# Side-chain replacements in a minibinder against a bacterial acetyltransferase

Target, a bacterial acetyltransferase: MSDTGLNSIAITDHGWNNQVDIAASARLADGVRIDLFGNNNHLRIGENTIIQSGLVEIRNHNSSIKIGRDCALTGTFRCRASNTHIRIGDQTTSMMVHITLHEPGAIIIGQDCMLSGDIAMDVSDMHSILDKDTGKRLNPPQNIQIGDHVWLAQGVRVMKGACIGHDSAIGTRALVLGEIPPHSLAVGMPARVIKNNIIWDRKRLPGATEIDEEGG

Starting binder, 72 residues: SEDESKALMKEAKKMAKEIEEYLKANGGKSDEKFEEMLKEFYKFVEKYNSKLDQELISIQIEKILEAIDNKK

The site combined target strands, carrying H85, I108, Q145 and the basic residues R44, K66 and R87, with loops containing N62, P141, N143 and E179. Binder helix 3 lay against H85 and the basic patch, while helix 2 faced N143 and Q145. All structures and binding effects described here were computed, and experiments might give different results. Each mutant was made from, and compared with, the running best, initially the starting binder.

## Helix 3 and the basic patch

The E62Y mutant scored far below the starting binder. The glutamate had formed a hydrogen bond with target H42 and a salt bridge with target K66. With tyrosine, the binder could not be placed reliably, probably because a bulky, neutral ring could not reproduce that pairing.

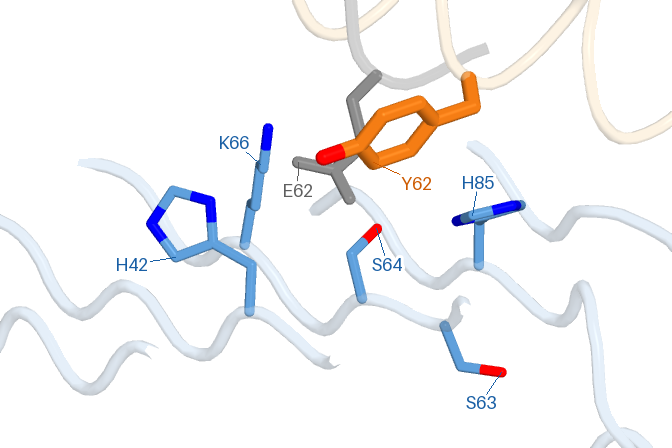
E62Y, with the old side chain in gray, the new one in orange and target H42, S64, K66 and H85 in blue. Dashes in these pictures mark polar contacts in a single prediction; the discussion ignores those that don't recur across predictions.

L65P also scored far below the start. Leucine had rested against target H85, R87 and I108, whereas the mutant had no dependable binding position. Proline lacks a backbone amide hydrogen and may have distorted helix 3 besides removing that packing.

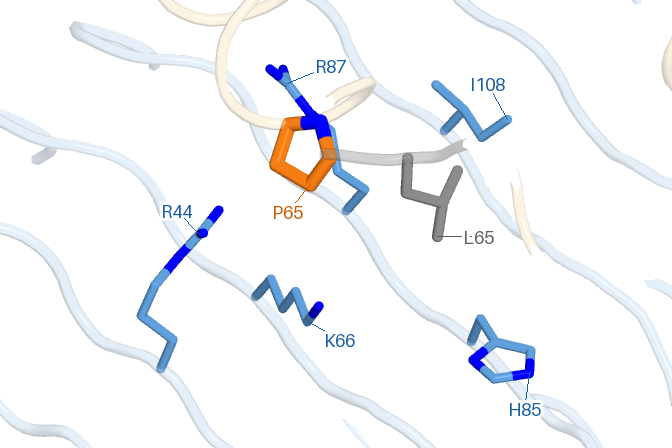
L65P laid onto the earlier pose, near target H85, R87 and I108.

I68L scored above the start and became the running best. Leucine still packed against target R87, although the backbone hydrogen bond to it disappeared. Elsewhere, binder D69 gained salt bridges to target R44 and R87, binder E55 met target N62, and binder E32 no longer sat near the like-charged target E179. The benefit may have come from these indirect adjustments.

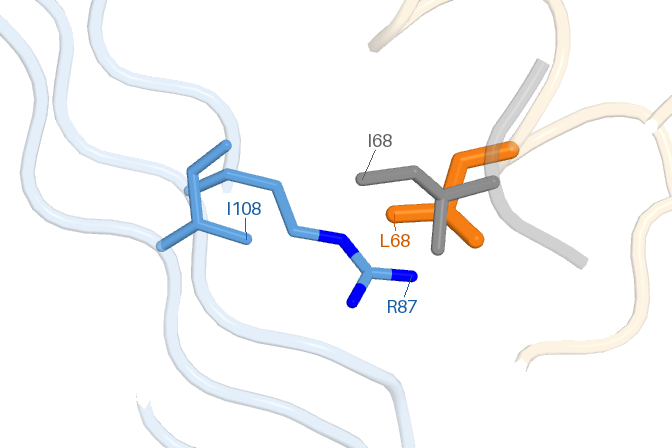
I68L beside target R87 and I108.

The charge reversal E55K scored about level with the running best and was not kept. The side chain exchanged contact with target N62 for contact with target N40, and binder E32 again approached target E179. Neither residue at position 55 formed a salt bridge, which may explain why charge mattered little.

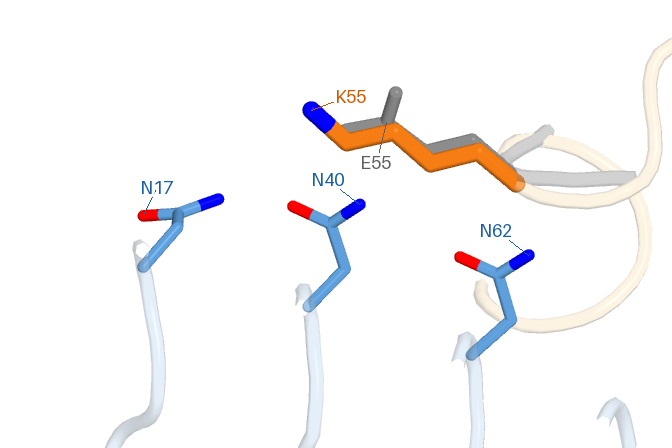
E55K near target N17, N40 and N62, with the old binder laid onto the new pose.

With L65F, the design scored far below the running best, and no convincing complex emerged. Phenylalanine preserved hydrophobicity, so the space beside target H85, R87 and I108 seemed to require leucine's size and shape as well.

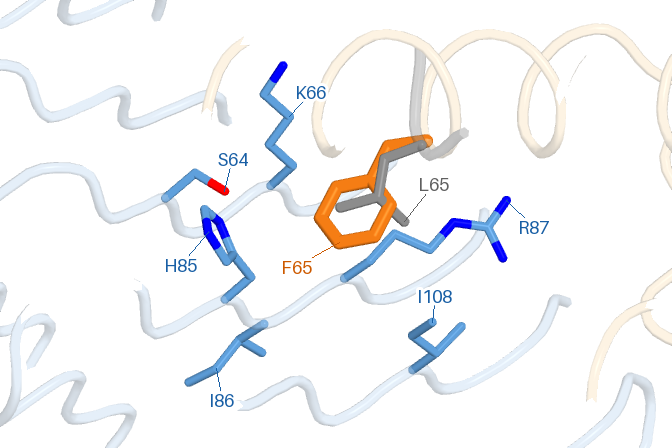
L65F among target K66, H85, R87 and I108.

## The loops bordering the strands

On helix 2, K39L scored far below the running best. Lysine had formed a salt bridge with target E179, while leucine only grazed target Q145 and E179. Losing both reach and positive charge was the likely cost.

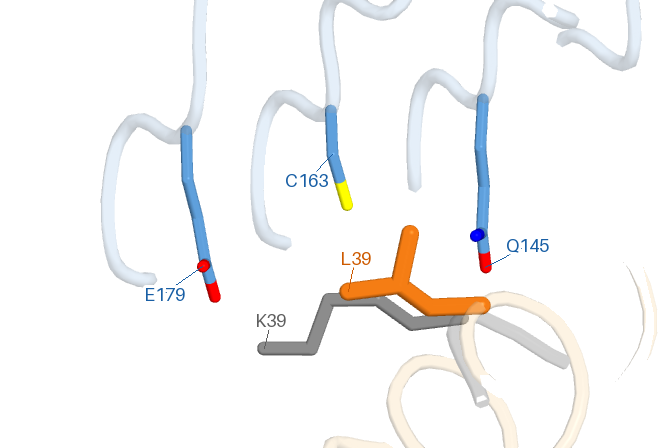
K39L with target Q145, C163 and E179.

The double mutant N49Y and L68R scored below the running best. Tyrosine packed against target P140 and P141, which asparagine had only brushed, and arginine traded packing on target R87 for a salt bridge with target D148. Binder E62 gained polar contacts, but binder E55 and S58 lost contacts with target N62, and binder I61 left target H85. These losses may have outweighed the gains, though neither replacement could be blamed alone.

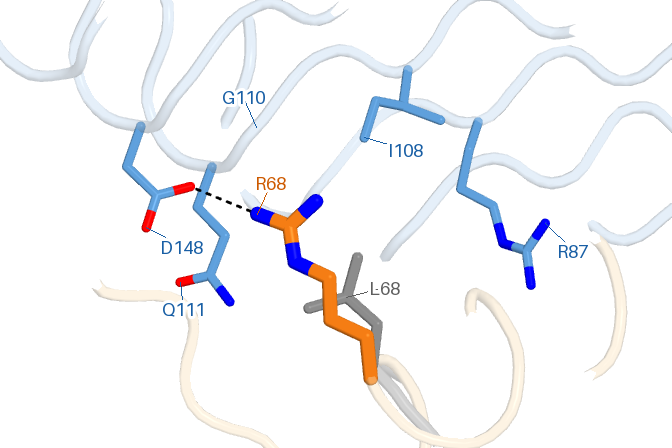
L68R with target R87, I108 and D148.

Together, E55Y and S58F scored far below the running best and left the binding position uncertain. E55 had touched target N62, while the small S58 had packed against target N83 and hydrogen-bonded to target H85 and the N62 backbone. Phenylalanine has no hydroxyl for such bonds and probably crowded the site.

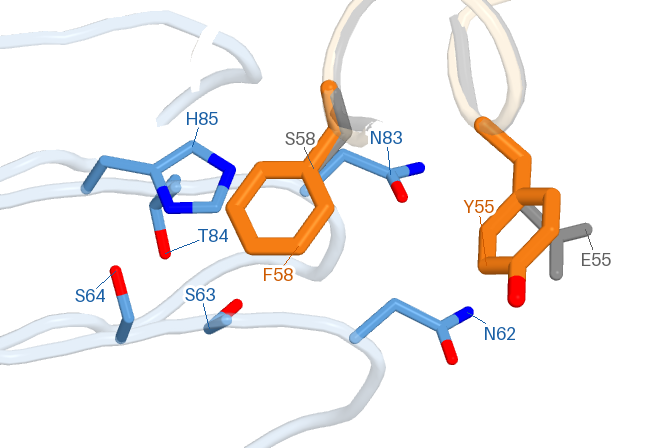
E55Y and S58F laid onto the earlier pose, near target N62, N83 and H85.

Pairing Q54Y with S58F likewise scored far below the running best, again without a reliable complex. Q54 had lain against target P104. The shared S58F was the simplest explanation for both results, but it was never tested alone, so the tyrosines may have contributed.

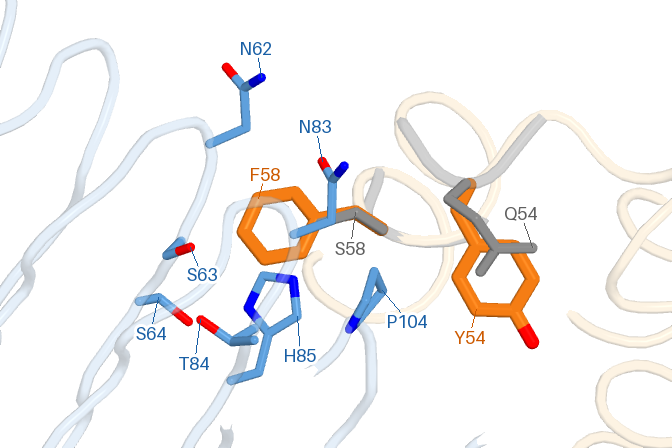
Q54Y and S58F laid onto the earlier pose, near target N62, N83, H85 and P104.

N49L scored above the running best and was carried forward with I68L. Where asparagine had scarcely reached target P140 and P141, leucine settled against P141, and binder S58 gained a backbone hydrogen bond to target H85. A nonpolar side chain plausibly made a better partner for the proline ring.

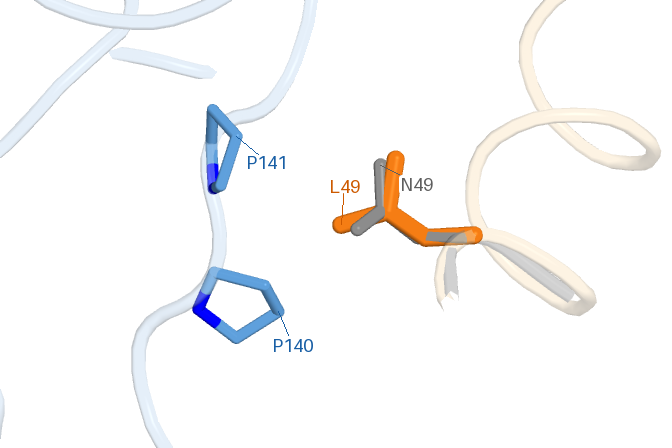
N49L beside target P140 and P141.

## The acidic side chains of helix 3

D69E scored far below the new running best. Aspartate had formed a salt bridge with target R87, but glutamate held no stable contact. The binder shifted, and helix 2 lost the contacts of E35 and L38 with target Q145, along with the bridge from K39 to target E179. Since the charge was unchanged, the extra methylene group apparently upset the geometry.

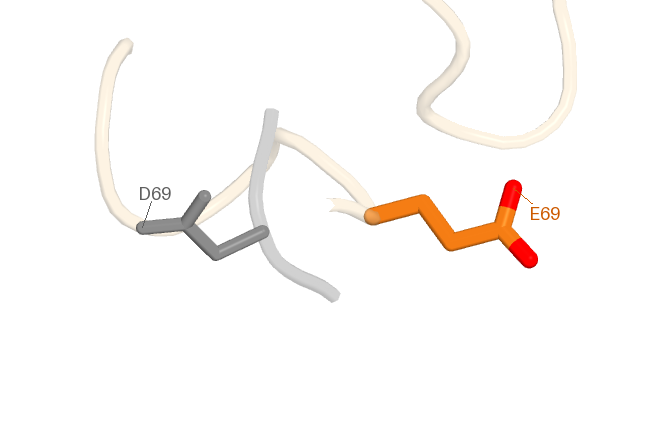
D69E, with the old binder laid onto the new pose and no target residue close enough to draw.

The combination of E62D and D69R also scored far below the running best, and its placement was unresolved. Shortening residue 62 may have pulled its carboxylate from target H42 and K66, while arginine at 69 would have faced the like-charged target R87. Their separate effects were unknown.

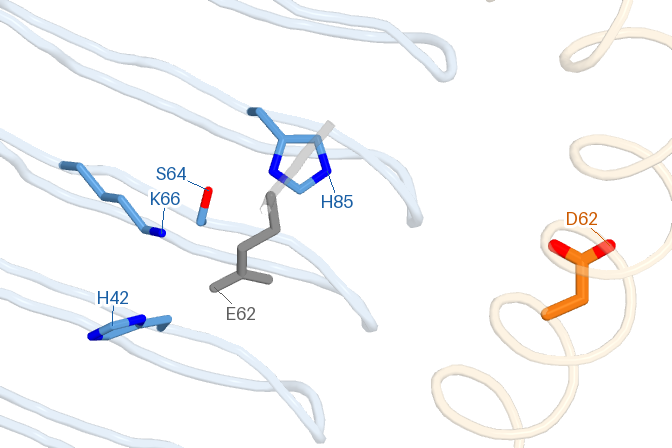
E62D laid onto the earlier pose, near target H42, S64, K66 and H85.

## The contact face of helix 2

Y42F with V45T scored above the running best, and both replacements were retained. Phenylalanine kept tyrosine's packing against target N143 and added target I108. Threonine just reached target N143, where valine had made no lasting contact, and binder K39 gained packing against target C163. Removing the tyrosine hydroxyl may have suited the nonpolar I108, but the credit belonged to the pair.

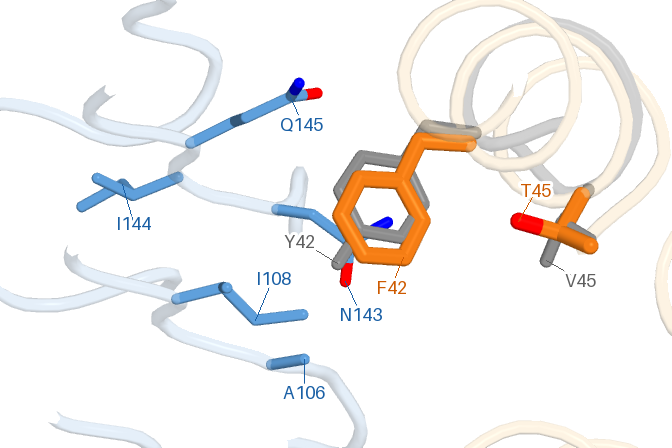
Y42F and V45T with target A106, I108, N143 and Q145.

F42V scored below this running best. Valine still touched target N143 but lost target I108, presumably because it was too short to span both. New packing between binder K39 and target E179 did not make up the difference.

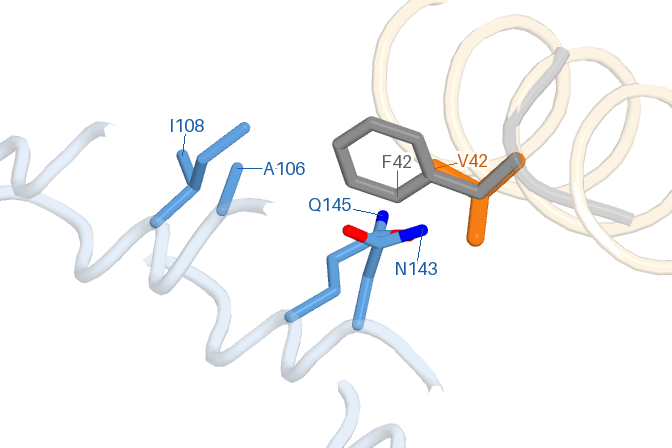
F42V beside target I108 and N143.

At the same position, F42P scored far below the running best and yielded no trustworthy binding arrangement. Proline removed the aromatic ring that had spanned target I108 and N143, and probably disrupted helix 2 as well.

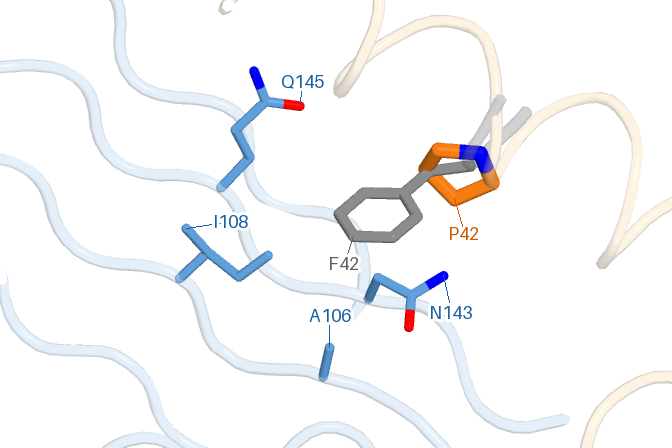
F42P laid onto the earlier pose, near target I108 and N143.

E32S scored on a par with the running best and was not adopted. Serine preserved the hydrogen bond to target H166 without glutamate's packing. Other contacts were traded: binder E35, for example, gained a hydrogen bond to the target H166 backbone, while binder K39 left target C163. The changes appeared to balance.

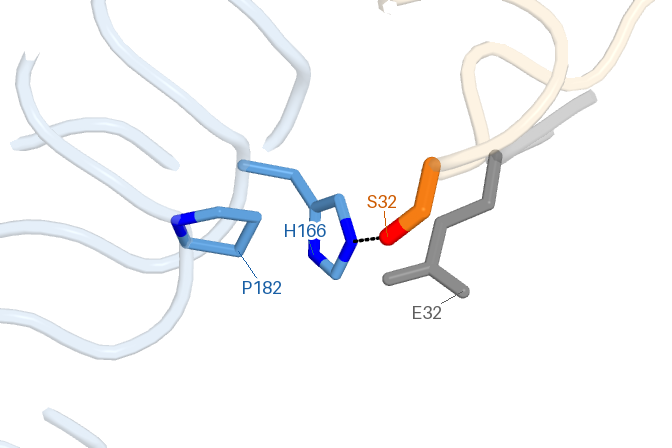
E32S near target H166 and P182.

The mutant carrying L38A and L49T scored far below the running best. Alanine lost leucine's packing against target Q145, and threonine only skimmed target P141. Binder E32, E35 and K39 also lost contacts, although helix 3 gained some, including a salt bridge from K71 to target D148. Shrinking both leucines probably loosened helix 2, but their individual contributions were not separated.

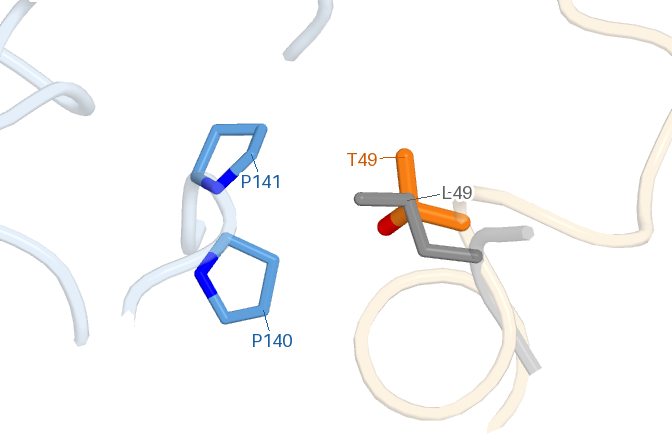
L49T beside target P140 and P141.

## The interface as a whole

The best design carried Y42F, V45T, N49L and I68L. It scored far above the starting binder, and its interface was predicted with confidence.

Final sequence: SEDESKALMKEAKKMAKEIEEYLKANGGKSDEKFEEMLKEFFKFTEKYLSKLDQELISIQIEKILEALDNKK

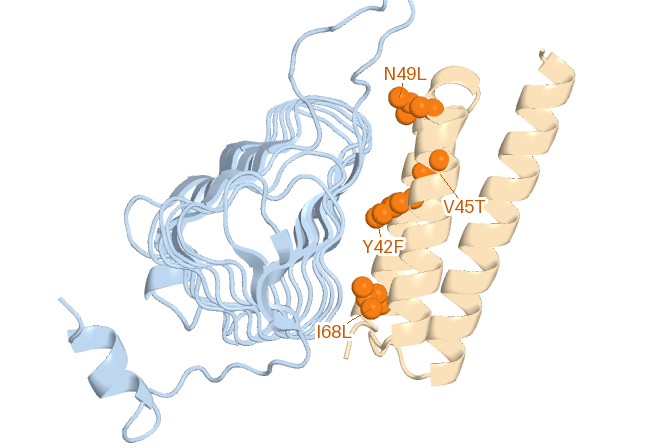
The final complex, with the target in pale blue, the binder in pale orange and side chains that differ from the start as orange spheres.

On helix 3, the predictions favored acids matched to the target's basic patch: E62 against target H42 and K66, E66 against target R44 and K66, and the short D69 against target R44 and R87. Leucines at 65 and 68 supplied packing around target R87 and I108, and a small, hydrogen-bonding serine at 58 fitted between target N62 and H85.

On helix 2, they favored nonpolar side chains large enough to reach their partners, with L38 on target Q145, F42 on target I108 and N143, and L49 on target P141, together with a lysine at 39 near target C163 and E179. Binder positions 32 and 55 tolerated the single polar replacements tried.

The predictions argued against proline within either helix, aromatic bulk at 62, 65 and probably 58, a smaller residue at 42, and shrinking 38 and 49 together. They also disfavored disturbing the salt bridges at 39, 62 and 69, even by a replacement as conservative as aspartate to glutamate.